User: The target is a nascent polypeptide-associated complex subunit alpha-like UBA domain-containing protein from Teratosphaeriaceae, possibly just one domain of it.

Target sequence: MAAQETPSAPAKTPAQTAKPYGTAAAAAEKAKKATKAPPKAEEDKPSPEEALKAVEKLETKTKAVNANNIARVANSQLTANNENLLPLMSLKTGKPIEKFPATSKDIEKLSVTTVDAILNALEADRAGAEPIKKEKLRLQIGLKPNPA

Starting minibinder: SSYKEVLKTIFEKLENIFGLDPEEYADLYQKLMNLPDLSDDERKKIIEEAKKEIKEIFSKRIQLGFLDKDAQIVLDSFKEALQKILAALENVLN

Computed backbone of the complex, before any changes:
């Protein structure tokens, strides 16, 4: 309902109202399920196959978490910035993360777009400017904080 | 039959994921395997009991098996899977 309002220049555009939530609130929040019972094409009800996919997603994530902790321990023991890092696995796919830096020196060469993609694959926080993001990536890999 | 095959596959995967001893969930598993033979009222009772027992077994296992940040990541994914598991079991039986 929001975006469609009166143009009298509503002071509060998006936010709280970003998708501000309605009139009388309570009713509005749940009325949507009543009014827009649109055909959820994918699934109104979870099938057994959907449950198995969710379990497989859990399996993928758990295996990646374990593999990444092993890799982090190994990476934490490296002493030079030109030694090869053990790559981390994506928590979303369970596969090696694409464009993963080969060495800690290579981290400084990554674009911010690549750093964001890697942090997203690790389900890690991506807030901050590029130098902060690169430091978060170093910590995710198991390296010590960059001393500056 | 499809129900029992799906249930078996789900529990085999959960056992492998979390390293469970089959005896840790054997009673729960048998209760769920017997759901098709129960009345609707009995099924509802067993499913509510199973929900609690599944949460206790697996949440404690996850908390013991992972560090705090990883435990939360795994718990969130488990909760999502559990919701779909329970809803799917109810849908197949109803």
């Amino acid at each position: 309902m929001a975006a469609q309002e009166t143009p009298s220049a509503p002071a509060k555009t998006p936010a709280q109202t970003a998708k501000p939530y309605g009139t009388a609130a309570a009713a509005a929040e749940k009325a949507k399920k009543a009014t827009k019972a649109p055909p959820k094409a994918e699934e109104d009800k979870p099938s057994p196959e959907e449950a198995l996919k969710a379990v497989e997603k859990l399996e993928t994530k758990t295996k990646a978490v374990n593999a990444n902790n092993i890799a982090r321990v190994a990476n934490s023991q490296l002493t030079a910035n030109n030694e090869n890092l053990l790559p981390l696995m994506s928590l979303k796919t369970g596969k090696p993360i694409e464009k993963f830096p080969a060495t800690s020196k290579d981290i400084e060469k990554l674009s911010v777009t690549t750093v964001d993609a890697i942090l997203n694959a690790l389900e890690a926080d991506r807030a901050g400017a590029e130098p902060i993001k690169k430091e978060k990536l170093r910590l995710q890999i198991g390296l010590k904080p960059n001393p500056a | 039959s499809s129900y029992k095959e799906v249930l078996k596959t789900i529990f085999e995967k959960l056992e492998n994921i979390f390293g469970l001893d089959p005896e840790e969930y054997a009673d729960l598993y048998q209760k769920l395997m017997n759901l098709p033979d129960l009345s609707d009222d009995e099924r509802k009772k067993i499913i509510e009991e199973a929900k609690k027992e599944i949460k206790e077994i697996f949440s404690k296992r996850i908390q013991l098996g992972f560090l705090d940040k990883d435990a939360q990541i795994v718990l969130d994914s488990f909760k999502e899977a559990l919701q779909k598991i329970l809803a799917a079991l109810e849908n197949v039986l109803n």

How does this 94-residue binder sit?

Model: Its helices 1 and 4 lie along a target helix, covering L52, V55, L58, T62 and V65. The binder's K13 forms a salt bridge with target E59, and its D70 and N91 hydrogen-bond to target N69 and the backbone of P46, respectively. All structures and binding changes here are computed, not measured. Each variant is compared with the parent, the best design so far.

User: Is I17D/A87V predicted to bind more strongly or weakly than the parent?

Model: Far more weakly, with no reliable pose. In the parent, I17 on helix 1 touches target L58, E59 and T62, while A87 on helix 4 touches target P46. Aspartate beside a leucine and a glutamate is plausibly unfavorable, but either replacement could be responsible.

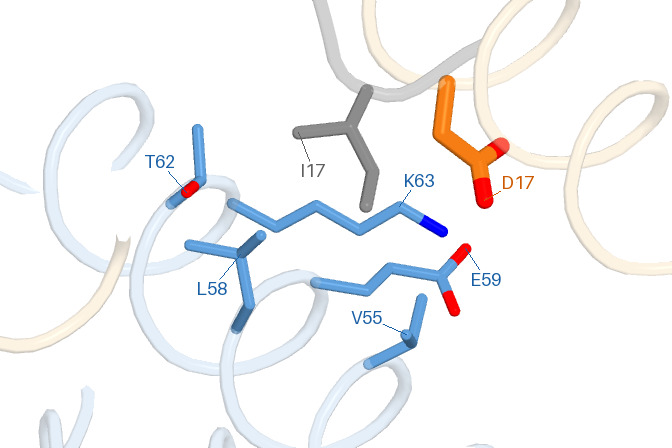
I17D on the parent's pose near target L58, E59 and T62, with the old side chain gray, the new orange and target residues blue. Each close-up shows one of several predicted models, with close polar atoms joined by dashes; the text follows the consensus of the predictions, so the two can differ.

User: Does I17K/D70N improve predicted binding?

Model: No, it is a large regression, again without a dependable pose. Lysine could complement target E59, but may suit L58 poorly. Asparagine also removes the charge from D70, which meets target V65 and N69. The two effects cannot be separated.

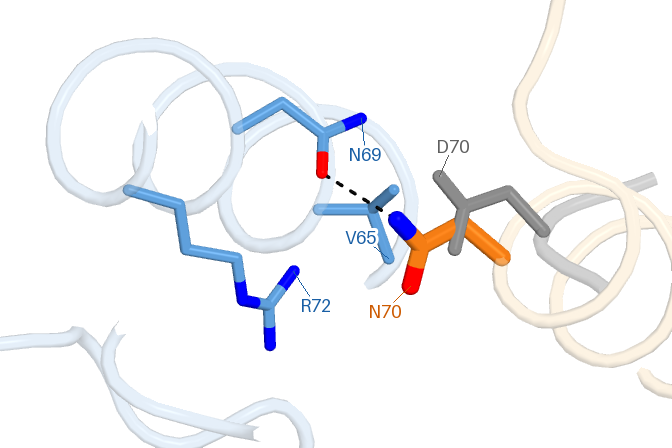
D70N beside target V65, N69 and R72.

User: Predict the consequence of I17Y/V92I for target engagement.

Model: Probably much weaker engagement. The pose shifts, and Y17 hydrogen-bonds to target E59 but loses isoleucine's contacts with L58 and T62. I92, near the end of helix 4, keeps valine's contact with target P48. This suggests position 17 prefers aliphatic packing, though it never changes alone.

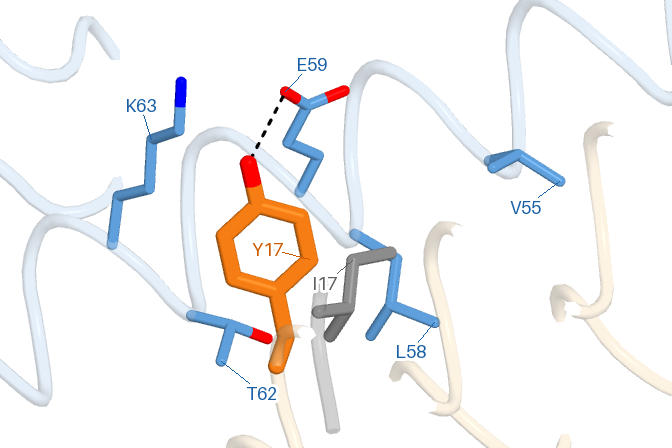
I17Y near target L58, E59 and T62.

User: True or false: with I10K/A81P, the binder is predicted to bind less well than the parent.

Model: True, far less well, and no pose is trustworthy. The parent's I10 rests against target L52 and V55, and its A81 against A54 and V55. A charge on that hydrophobic patch or a proline within helix 4 could each explain it.

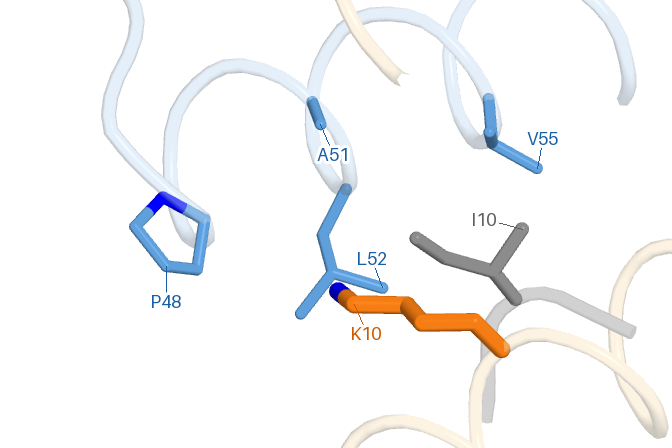
I10K on the parent's pose, near target A51, L52 and V55.

User: Is predicted binding lower or higher after F78W/K84Y?

Model: Neither; essentially the same. On helix 4, W78 meets target L58 as phenylalanine does, and Y84 extends lysine's contact with target A54 to E50 and A51. The pose shifts and the binder's N91 loses its hydrogen bond, perhaps offsetting the added packing. The starting design remains the parent.

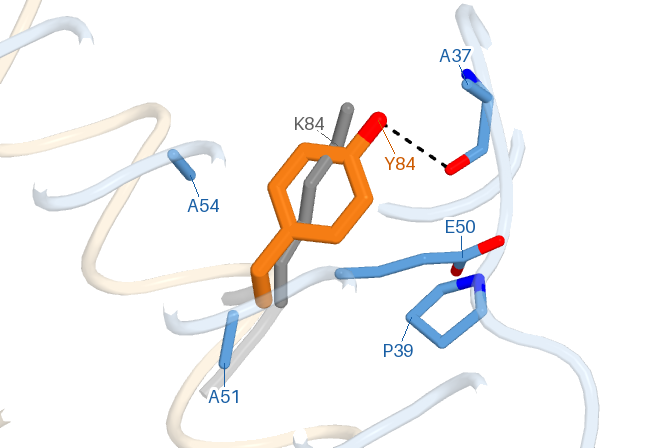
K84Y near target E50, A51 and A54, with the parent laid onto the new pose.

User: After V74I, does predicted binding go down?

Model: No, it goes up. The binder's V74, on helix 4, only grazes target L58 and T62, whereas isoleucine settles against T62 and V65. Its extra carbon seems to close a gap. This variant becomes the parent.

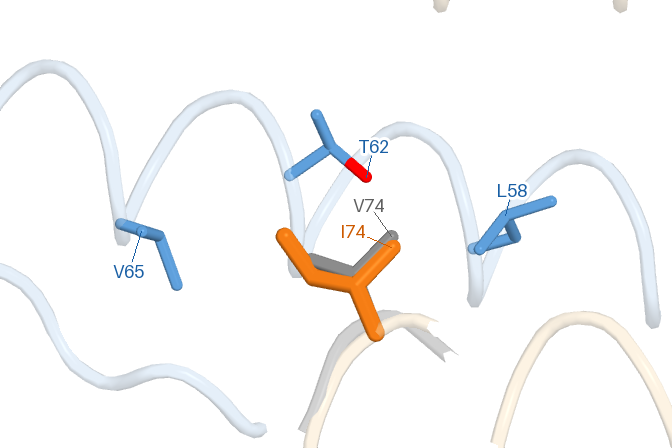
V74I near target L58, T62 and V65, with the parent laid onto the new pose.

User: Is S2A/F66Y a stronger or weaker binder in the predictions?

Model: Stronger. The binder's loop residue F66 touches target T62 and V65; tyrosine keeps V65 and both packs against and hydrogen-bonds to target N66. The pose shifts, taking the binder's I74 off T62. Position 2 makes no lasting contact either way, so the new hydroxyl is the likelier cause, though it is not isolated. Both replacements join V74I in the parent.

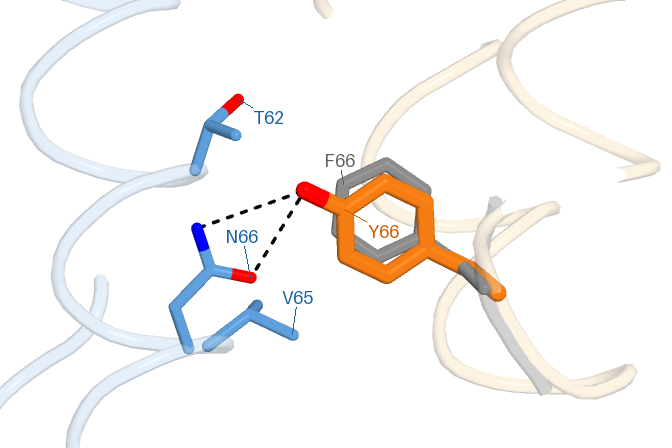
F66Y near target T62, V65 and N66, with the parent laid onto the new pose.

User: Does V6L represent a predicted improvement?

Model: No, it is neither better nor worse. On helix 1, leucine keeps valine's contact with target P48 and also reaches L52. The extra hydrophobic contact apparently adds little, and V6 stays.

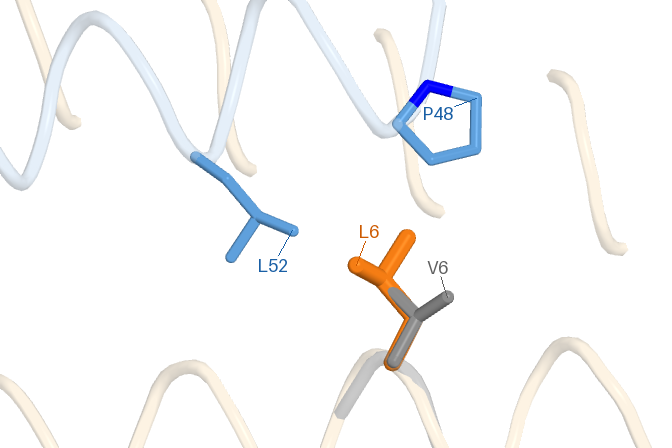
V6L beside target P48 and L52.

User: What is E5A expected to do to engagement?

Model: Probably nothing. The pose moves, but neither glutamate nor alanine at this helix 1 position holds a contact with the target, which fits the unchanged result.

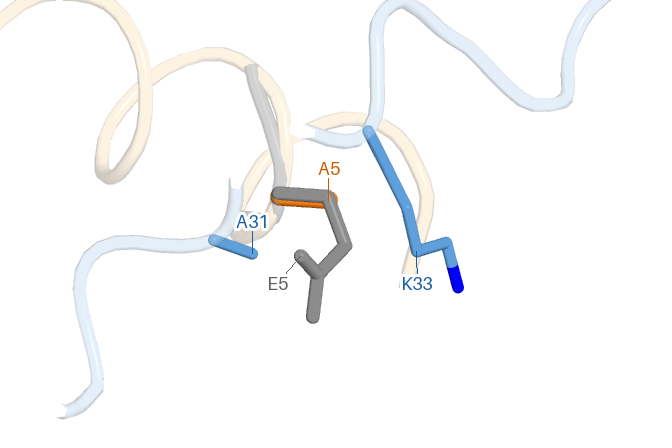
E5A with target A31 and K33, the parent laid onto the new pose.

User: True or false: K84I lowers predicted binding.

Model: False; it binds about as well. In this parent, K84 touches target P46. Isoleucine adds target A51 and A54, and the shifted pose brings the binder's A88 against P46. As with the earlier tyrosine, more packing here brings no evident gain, so K84 stays.

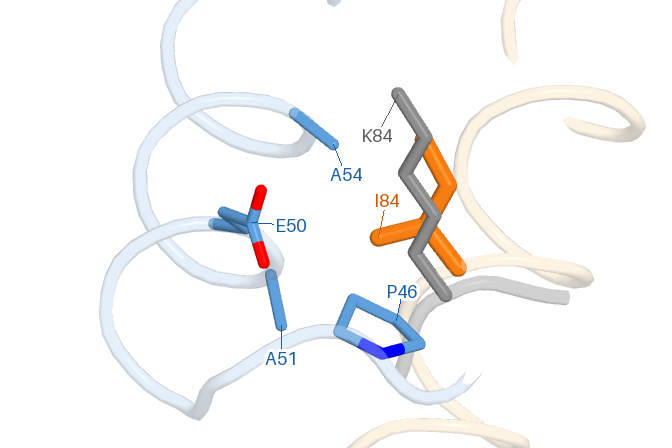
K84I near target P46, A51 and A54.

User: Is computed binding lower or higher with V92M?

Model: Essentially the same. Despite a shift in pose, methionine lies against target P48 just as valine does. Its added length finds no new partner, and the parent stands.

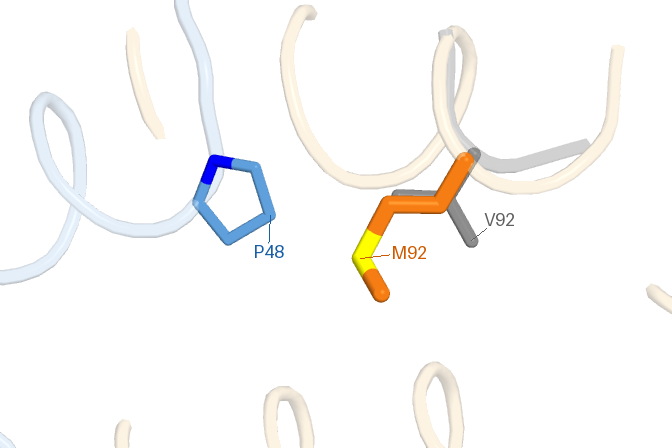
V92M beside target P48.

User: Does modelled binding drop after K55A/I74A?

Model: Yes, sharply. The binder's position 55, on helix 3, has no regular target contact before or after. A74 loses isoleucine's hold on target V65 and only brushes L58 and T62. As the pose shifts, the binder's Y66 loses target V65 and N66 too, although helix 1 gains contacts. Shrinking position 74 is the likelier cause.

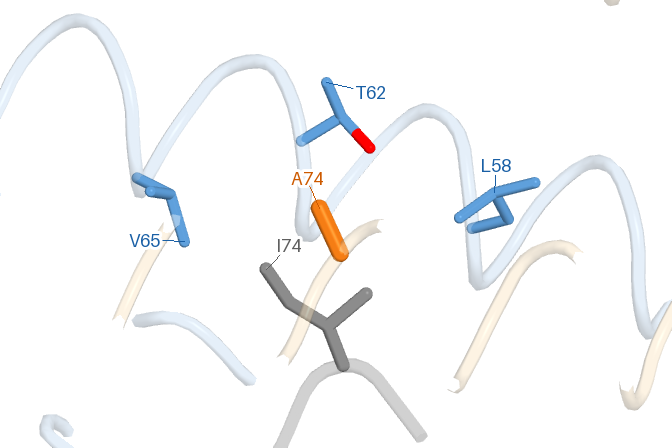
I74A near target L58, T62 and V65.

User: Is A81Y predicted to be stronger or weaker than the parent?

Model: Much weaker. Alanine sits against target A54, and tyrosine reaches K57 and L58 as well. But the pose shifts: despite new contacts elsewhere, the binder's I17 leaves target L58 and its Y66 loses target N66. The ring is probably too bulky where the helices meet closely.

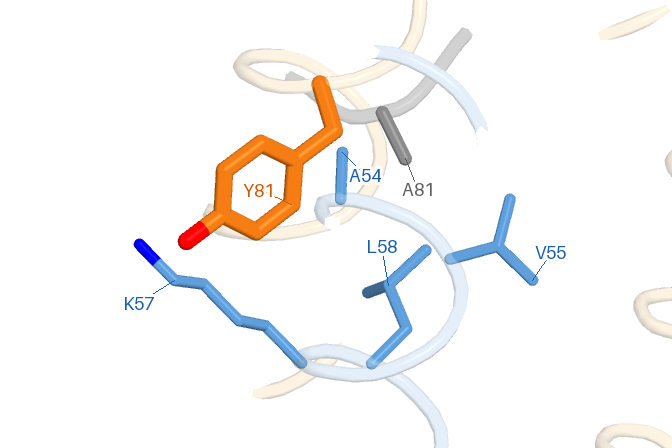
A81Y near target A54, K57 and L58.

User: Does S77Q/L89F improve computed binding?

Model: No, it is a regression. On helix 4, serine touches target K61; glutamine hydrogen-bonds to it and also reaches K57 and L58. Position 89 stays off the target, while the shifted pose gives the binder's K13 a salt bridge with target E59. These gains do not explain the decline, and either replacement may cause it.

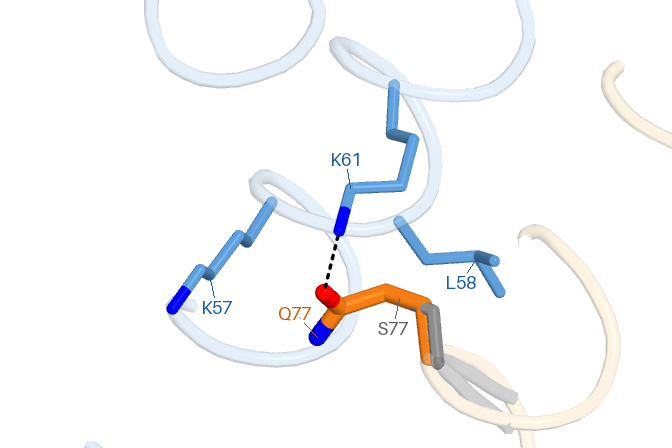
S77Q near target K57, L58 and K61, with the parent laid onto the new pose.

User: Predict how K55R/I74V affects engagement.

Model: It probably weakens it. The binder's R55, like the lysine, makes no lasting target contact. V74 touches target T62 instead of V65, the pose shifts, and the binder's Y66 no longer packs against target N66.

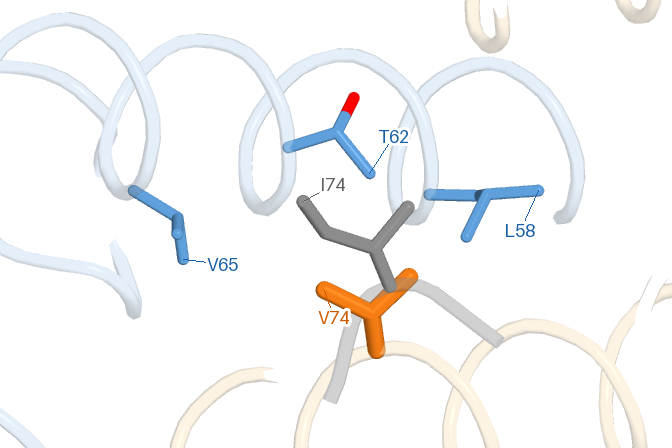
I74V near target L58, T62 and V65.

User: True or false: with I74V alone, predicted binding falls short of the parent's.

Model: True, it binds less well. Valine again trades target V65 for T62 in a shifted pose, so the loss does not require K55R. Isoleucine's longer reach seems to matter here, and I74 stays.

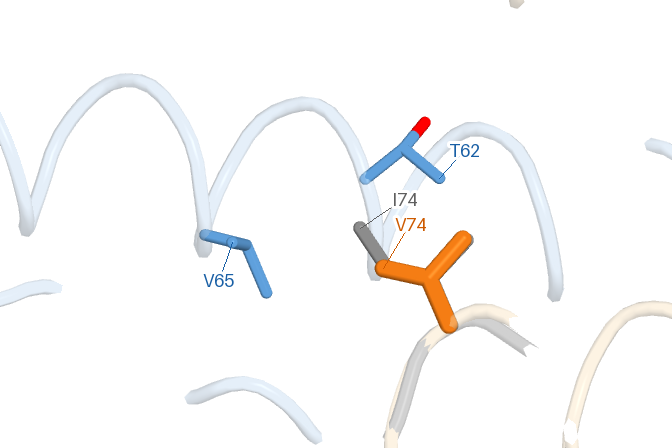
I74V near target T62 and V65, with the parent laid onto the new pose.

User: Is predicted binding lower or higher after D70N/A87H?

Model: Far lower. The binder's N70 still touches target V65 but loses aspartate's hydrogen bond to N69, while H87 meets target P46 as alanine does. A carboxylate is the stronger hydrogen-bond acceptor, so its loss is a plausible cause, but histidine's bulk may also contribute.

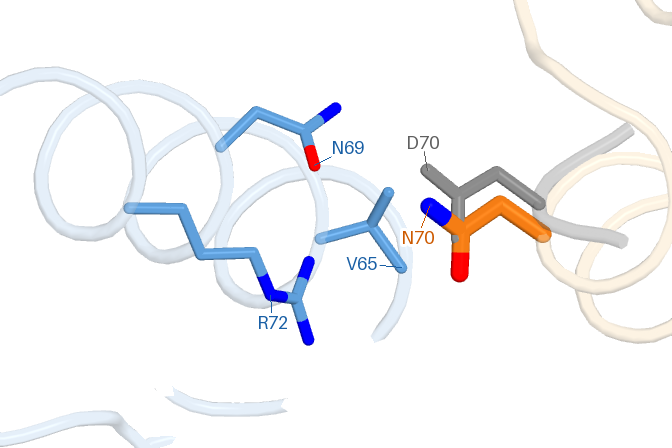
D70N with target V65, N69 and R72.

User: Which design comes out best overall?

Model: The one carrying S2A/F66Y/V74I, which has a confidently modelled interface and is predicted to bind far better than the start.

Its sequence is: SAYKEVLKTIFEKLENIFGLDPEEYADLYQKLMNLPDLSDDERKKIIEEAKKEIKEIFSKRIQLGYLDKDAQIILDSFKEALQKILAALENVLN

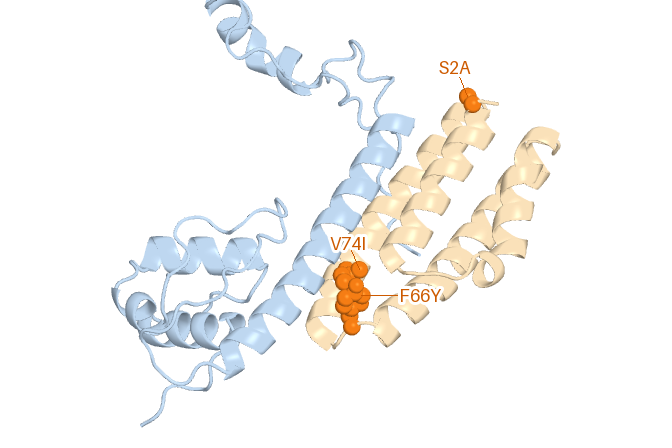
The final complex, with the target pale blue, the binder pale orange and side chains that differ from the start as orange spheres.

User: What does this target want from a binder?

Model: The predictions favor hydrophobic packing along the target helix, with polar contacts alongside. The binder's I17 and F78 cover target L58, and its I85 covers V55. Isoleucine at position 74, which reaches target V65, has the clearest support, outdoing valine in both directions. Nearby, the predictions lean toward Y66 and D70, hydrogen-bonded to target N66 and N69, though both are tested only in paired replacements. The final model also pairs the binder's E80 with target K57 and its N91 with the backbone of P46.

The predictions favor keeping position 81 small and avoiding anything shorter than isoleucine at 74. Less certainly, they argue against charge at 10 or 17, tyrosine at 17 and asparagine at 70. Extra hydrophobic bulk at 6, 84 or 92 is tolerated but brings no predicted gain.